Student: The target is Sigma-70 region 4 type 2, from Clostridia: MISNKMVDWILYNLPLLKTLIDDIEPSMSASVVLVPVQKNSHYDSAVEKIAIKKATLSFVVDAVKEGIRTLHPEQRKIYRMKYRAGMSYKQIECRLYMSNKTVERRVKEIRNEIRGRLEALPPSYLKEFTHFFDQVL

The starting binder is a nanobody: QVQLAESGGGLVQPGGSLRLSCSASGGINRFSLVGWYRQAPGKQRELVASITRTRGDRTNYADSVKGRFTISRDNVEKRVYLEMNNLKPEDTAVYYCNAIKGLDVYWGQGTQVTVSS

Backbone model:
Amino acid sequence: MISNKMVDWILYNLPLLKTLIDDIEPSMSASVVLVPVQKNSHYDSAVEKIAIKKATLSFVVDAVKEGIRTLHPEQRKIYRMKYRAGMSYKQIECRLYMSNKTVERRVKEIRNEIRGRLEALPPSYLKEFTHFFDQVL
Amino acid sequence: QVQLAESGGGLVQPGGSLRLSCSASGGINRFSLVGWYRQAPGKQRELVASITRTRGDRTNYADSVKGRFTISRDNVEKRVYLEMNNLKPEDTAVYYCNAIKGLDVYWGQGTQVTVSS
């Protein structure tokens, strides 16, 4: 099960994740991105690893973007305040005239929507991203 | 194969200043996220400061160093710097450069910073 810490990190760092896709070596990834991953002992493992990394980032970013798109208007507003603008819970409470419990519940709803979409990803890609996340923290 | 190199560590008196530098084989500017972490004896490694290469570089700082430390990137010299001012004994640690490209994470060997009278 994906932790709240990982969901929060992804939400705070969505622009960075998009940039990381562009960092993957273009000369090796551009011609192979659409090559199906198959079990063959004779395939170049370096090319396969690059394709898996780019696909992993793309799947994660796309899942999160879709989750954000499906949020209710109030949830999306809180998403922008917390994860884009970096507002604290107190700042959100004051600006929206909401109790701490209400803001916490809305943030939990946002996390649950994103978690559900991430958990729906192919397990190999989720495992690859989780490994990366563990190295960052 | 990428190798990160830190420099600029040393011994300094409280209130003093140091400037750490990080470079990478092939250039540090190719990494989307570069950061400084520190680890004091018996403690967990913690983020000190980071800088991204997004549209307009974004910096992030640990609360304990805000106002005293500055991270910056020099595109000409291809280095990332951590300027540490008003140093305190609690800043004593091994400082590590960290760089991220894609899903690949790279760490330097670390440089010792000691703040002591």

How does it sit on the target?

Tutor: All structures and binding outcomes here are computed, not measured. Numbering runs sequentially along each chain, not by an antibody scheme.

The nanobody lies against a largely helical surface. In CDR3, I100 rests on target L20, F132 and V136, L103 on target K53, T56, L57 and F132, and V105 on target F132 and Q135. Binder D104 forms a salt bridge with target K53. Binder S32, R53 and K101 gather around target D23, while binder L33 covers target L16. Framework Y37 hydrogen-bonds to the backbone of target V136.

Student: Binder R58, in CDR2, has no steady contact. In the model, does R58G tighten or loosen the complex?

Tutor: Neither; the modelled complex is about as tight as before. Glycine makes no lasting contact either. The starting design remains the reference, meaning the best design so far, on which each variant is built.

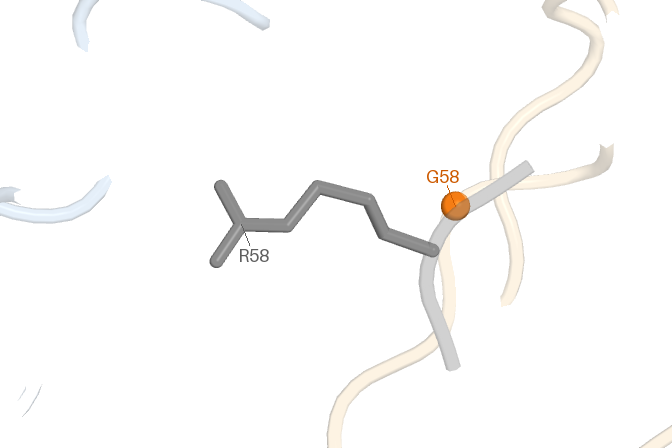
R58G, with no target residue near enough to draw; close-ups show old side chains gray, new ones orange and target residues blue. Only one of the repeated predictions is pictured each time, with dashes for its possible hydrogen bonds; the discussion ignores those that don't recur across predictions.

Student: Binder T54 grazes target T19, G56 has no steady partner, and K101 leans on target D23. Does T54Q/G56D/K101R make a better binder?

Tutor: Yes, it is predicted to, and it becomes the reference. R101 stays against target D23 and hydrogen-bonds to its backbone. Q54 has no stable contact, D56 brushes target P15, and binder R58 gains a hydrogen bond to the backbone of target Y12. The added bonds may help, but this variant isolates no single replacement.

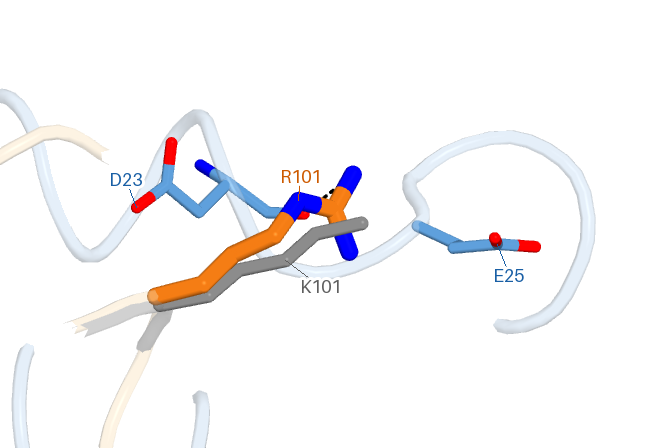
K101R beside target D23 and E25.

Student: Binder T52, in CDR2, just reaches target L16. Does the T52I variant bind more tightly than the reference?

Tutor: No, predicted binding is essentially unchanged, so it is not kept. Isoleucine settles against target L16, but binder R58 loses its bond to target Y12. Perhaps the two effects cancel.

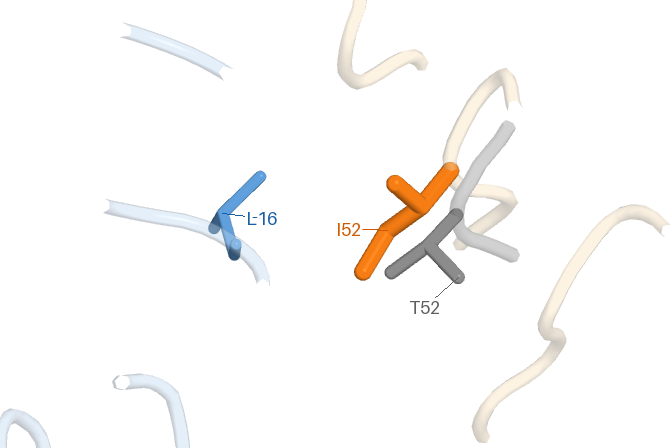
T52I beside target L16.

Student: Binder S32 and the backbone of G102 both hydrogen-bond to target D23, while R55 has no steady contact. Is S32Y/R55H/G102I expected to keep, gain or lose binding?

Tutor: It is likely to lose a great deal. The variant has no reliable placement, so its contacts are unknown. Two small residues near target D23 become bulky, which suggests crowding.

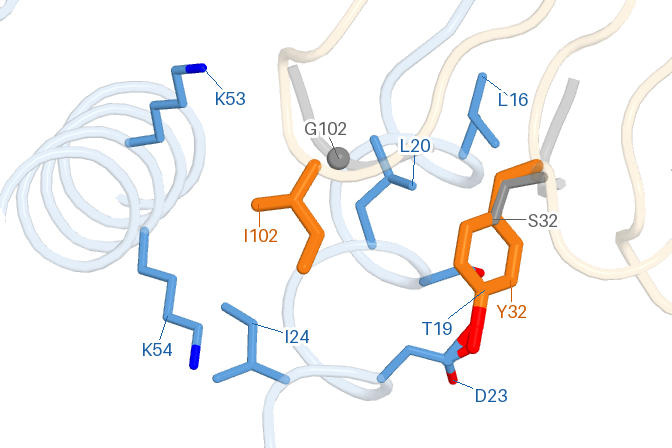
S32Y and G102I among target residues including L20, D23 and I24.

Student: Binder V105 rests on target F132 and Q135. Would V105A strengthen the grip?

Tutor: No, it weakens the predicted grip, and the binding position becomes uncertain. Alanine lacks valine's two branching methyl groups, so it probably covers the aromatic ring of target F132 less well.

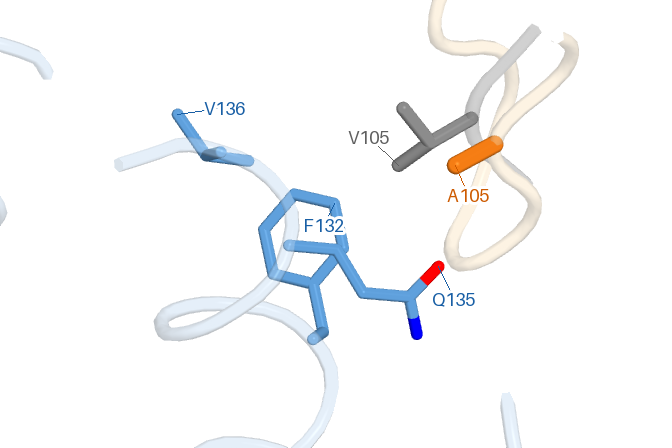
V105A beside target F132, Q135 and V136.

Student: Binder N29 and Q54 lack steady contacts, and T52 skims target L16. Does N29F/T52I/Q54T tighten or loosen the complex?

Tutor: It loosens the modelled complex greatly, leaving no trustworthy arrangement. T52I alone is neutral, so suspicion falls on N29F, Q54T or the combination. The old contacts do not explain the loss.

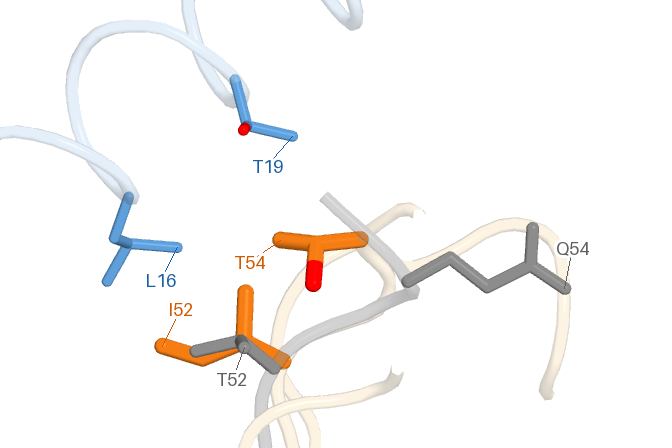
T52I and Q54T beside target L16 and T19.

Student: Binder R30 grazes target D23, S32 hydrogen-bonds to it, and V105 lies on target F132 and Q135. Does R30N/S32H/V105S improve the binder?

Tutor: No, the prediction is a far worse one, with no dependable contacts to inspect. Serine at 105 probably gives up nonpolar packing, as alanine seems to, and histidine may be too large at 32.

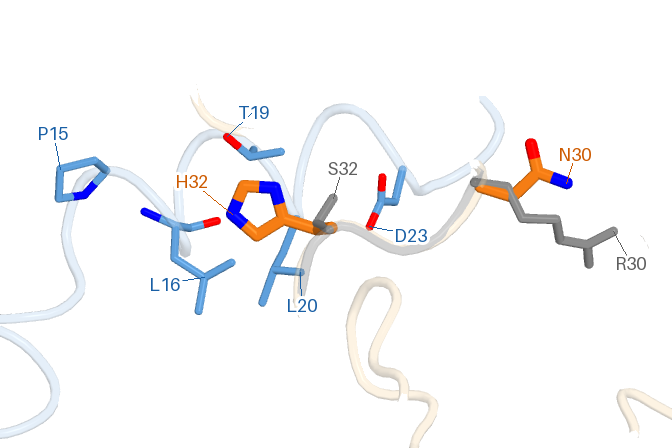
S32H and R30N, laid onto the earlier design's pose, near target residues including T19, L20 and D23.

Student: Binder R101 lies against target D23 and bonds to its backbone. Does reverting it, R101K, give tighter binding than the reference?

Tutor: No, computed binding is about the same, and R101 stays. Lysine makes the same contacts, so either long, positive side chain seems to suit this acidic spot. That suggests the earlier gain owes more to T54Q, G56D or both.

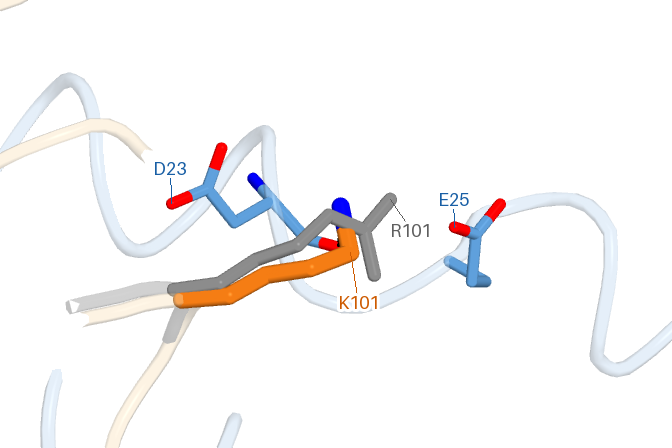
R101K beside target D23 and E25.

Student: Binder S32 and R101 both engage target D23, while R55 has no regular partner. Should S32Q/R55T/R101Y keep, gain or lose binding?

Tutor: It is likely to lose binding, and it cannot be placed with confidence. Glutamine may be too long to reproduce serine's hydrogen bond, and tyrosine removes a positive charge beside target D23. Their effects cannot be separated.

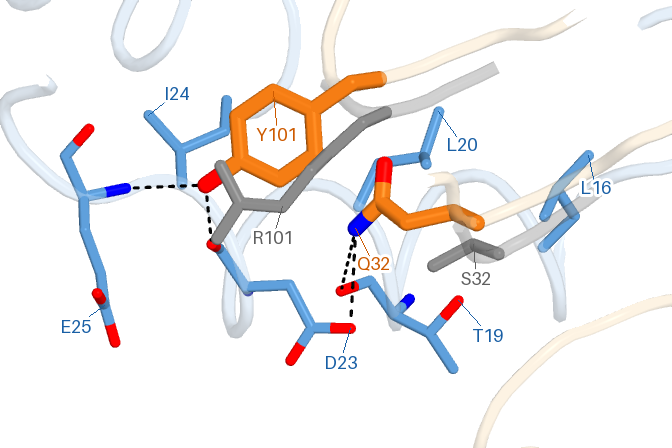
S32Q and R101Y near target residues including L20, D23 and E25.

Student: Would S32H alone, replacing the serine that bonds to target D23, strengthen the grip?

Tutor: No, the modelled grip weakens, and no clear binding position emerges. This isolates position 32. Histidine can form hydrogen bonds too, so size or geometry is the likely problem, which fits the variants carrying tyrosine and glutamine.

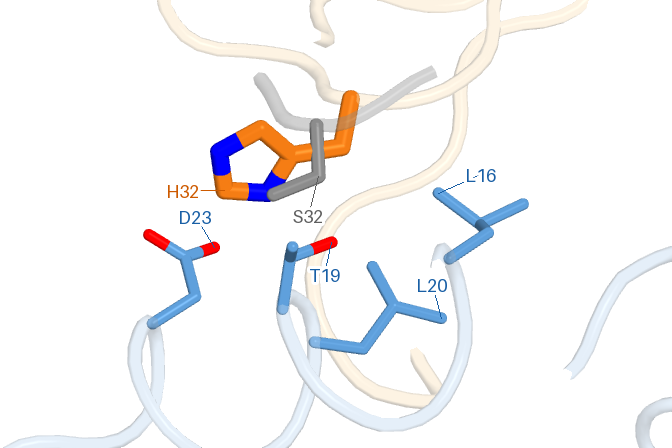
S32H beside target L16, T19, L20 and D23.

Student: Binder R30 brushes target D23, L33 sits on target L16, and T52 just reaches that same leucine. Does R30S/L33F/T52I tighten or loosen the complex?

Tutor: It tightens the modelled complex greatly and becomes the reference. F33 and I52 both press on target L16, while S30 still grazes target D23. Binder Q54 gains a hydrogen bond to target T19, and framework W107 one to the backbone of target Q135. Binder Y37 and R58 lose theirs to target V136 and Y12.

Phenylalanine and isoleucine plausibly enclose the leucine better together. Since T52I alone makes no difference, the gain appears to need L33F, R30S or both.

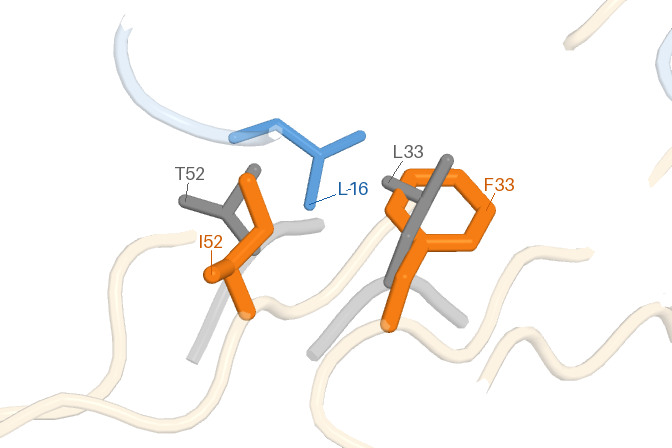
L33F and T52I beside target L16.

Student: Now binder S30 skims target D23, F33 covers target L16, and V105 meets target F132 and Q135. Does S30K/F33H/V105L make a better binder?

Tutor: No, a far worse one is predicted. K30 still skims target D23 and H33 stays on target L16, but L105 trades target F132 for V136. Binder S32 picks up target T19, while binder G102 and W107 lose their hydrogen bonds. Polar histidine may be a poorer partner for leucine, and the longer side chain at 105 may shift CDR3.

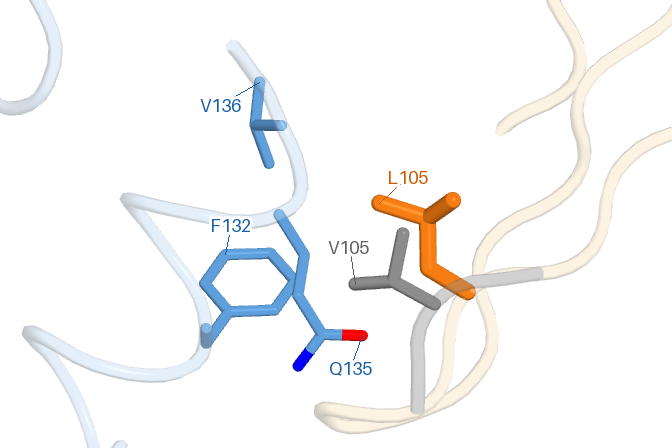
V105L beside target F132, Q135 and V136.

Student: In this reference, binder R58 lightly touches target P15. Does the R58G variant bind more tightly here?

Tutor: Yes, it is predicted to, and it becomes the reference. G58 has no steady contact, but binder I52 adds packing on target T19, and V105 on target V136. Binder Q54 loses its bond to target T19, and target D23 loses the packing from R101 and the bond from G102.

Removing the arginine may let the nanobody settle toward its nonpolar contacts. The same replacement is neutral in the starting design, so its effect depends on the surrounding sequence.

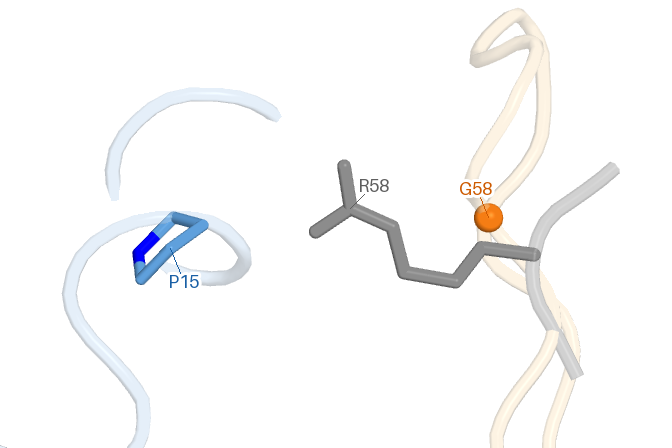
R58G beside target P15.

Student: Binder L103 nestles among target K53, T56, L57, E128 and F132. Is L103Y expected to keep, gain or lose binding?

Tutor: It is likely to lose heavily. Tyrosine exchanges target T56 for I24, and binder I100 gains target V136. However, binder D104 loses its salt bridge to target K53, and I52 leaves target T19. The larger, rigid ring probably fits this pocket only by displacing its neighbours.

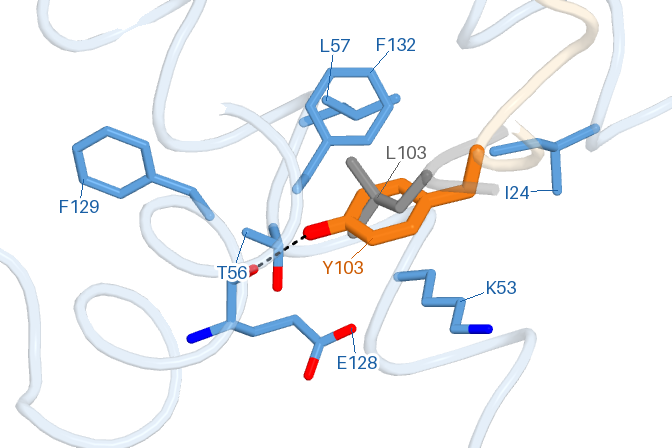
L103Y among target residues including K53, T56, L57 and F132.

Student: Binder R53 grazes target T19 and D23, I100 rests on target L20 and F132, and G102 skims target L20, I24, L57 and F132. Would R53L/I100L/G102L strengthen the grip?

Tutor: No, it sharply weakens the predicted grip. Binder L53 has no steady contact, L100 keeps target L20 but loses F132, and L102 meets target K53 and K54. Isoleucine's branching may be what bridges two helices, and glycine may let the loop lie close, though no replacement is isolated.

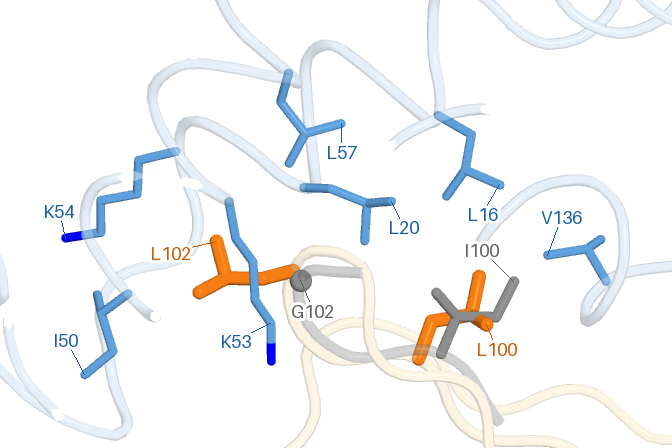
G102L and I100L near target residues including L20, K53 and K54.

Student: Binder G102 makes those same light contacts, L103 fills its pocket, and D104 pairs with target K53. Does G102Y/L103F/D104E tighten or loosen the complex?

Tutor: It loosens the computed complex greatly. Y102 leans on target I24, F103 keeps the pocket contacts except target T56, and E104 makes no salt bridge despite retaining the charge. As with L103Y, a ring at 103 accompanies the loss of that bridge, so glutamate's extra length need not be the cause.

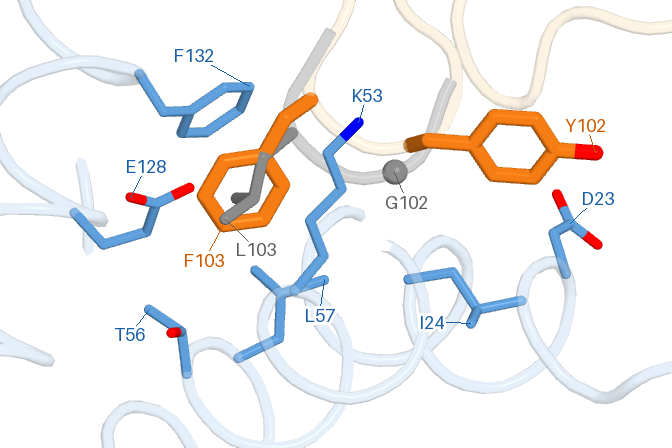
L103F and G102Y near target residues including I24, K53, T56 and F132.

Student: Which design is best overall?

Tutor: The one carrying R30S/L33F/T52I/T54Q/G56D/R58G/K101R. It is predicted to bind far better than the start, with a confidently modelled interface.

Its sequence is: QVQLAESGGGLVQPGGSLRLSCSASGGINSFSFVGWYRQAPGKQRELVASIIRQRDDGTNYADSVKGRFTISRDNVEKRVYLEMNNLKPEDTAVYYCNAIRGLDVYWGQGTQVTVSS

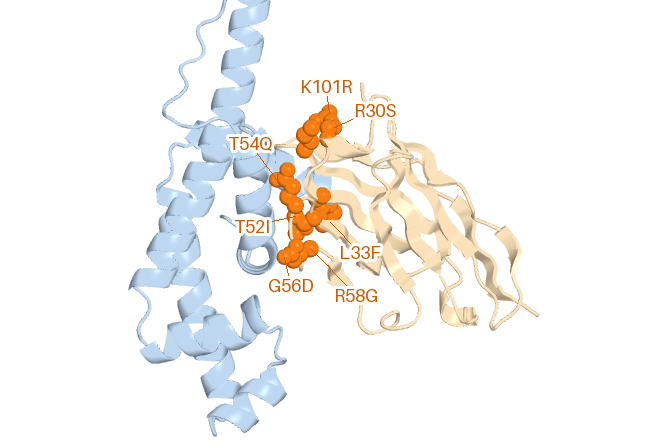
The whole final complex, with the target pale blue, the binder pale orange and side chains that differ from the start as orange spheres.

Student: What does this target want from a binder?

Tutor: The predictions favor closely fitted nonpolar side chains. Binder F33 and I52 cover target L16, I100 spans target L20 and F132, L103 fills the pocket around target T56 and L57, and V105 lies on target F132, Q135 and V136.

Around that core, they favor a small hydrogen-bonding serine at binder 32 for target D23, arginine or lysine at 101, and aspartate at 104 for target K53. Framework R45 and W107 bond to the backbone of target L137 and Q135, respectively. Glycine at binder 58 helps once the other replacements are present.

They disfavor enlarging binder S32, putting an aromatic ring at 103 and shrinking V105. Bulk at 102, histidine at 33 and leucine at 100 or 105 also look unpromising, though that evidence comes only from combined replacements.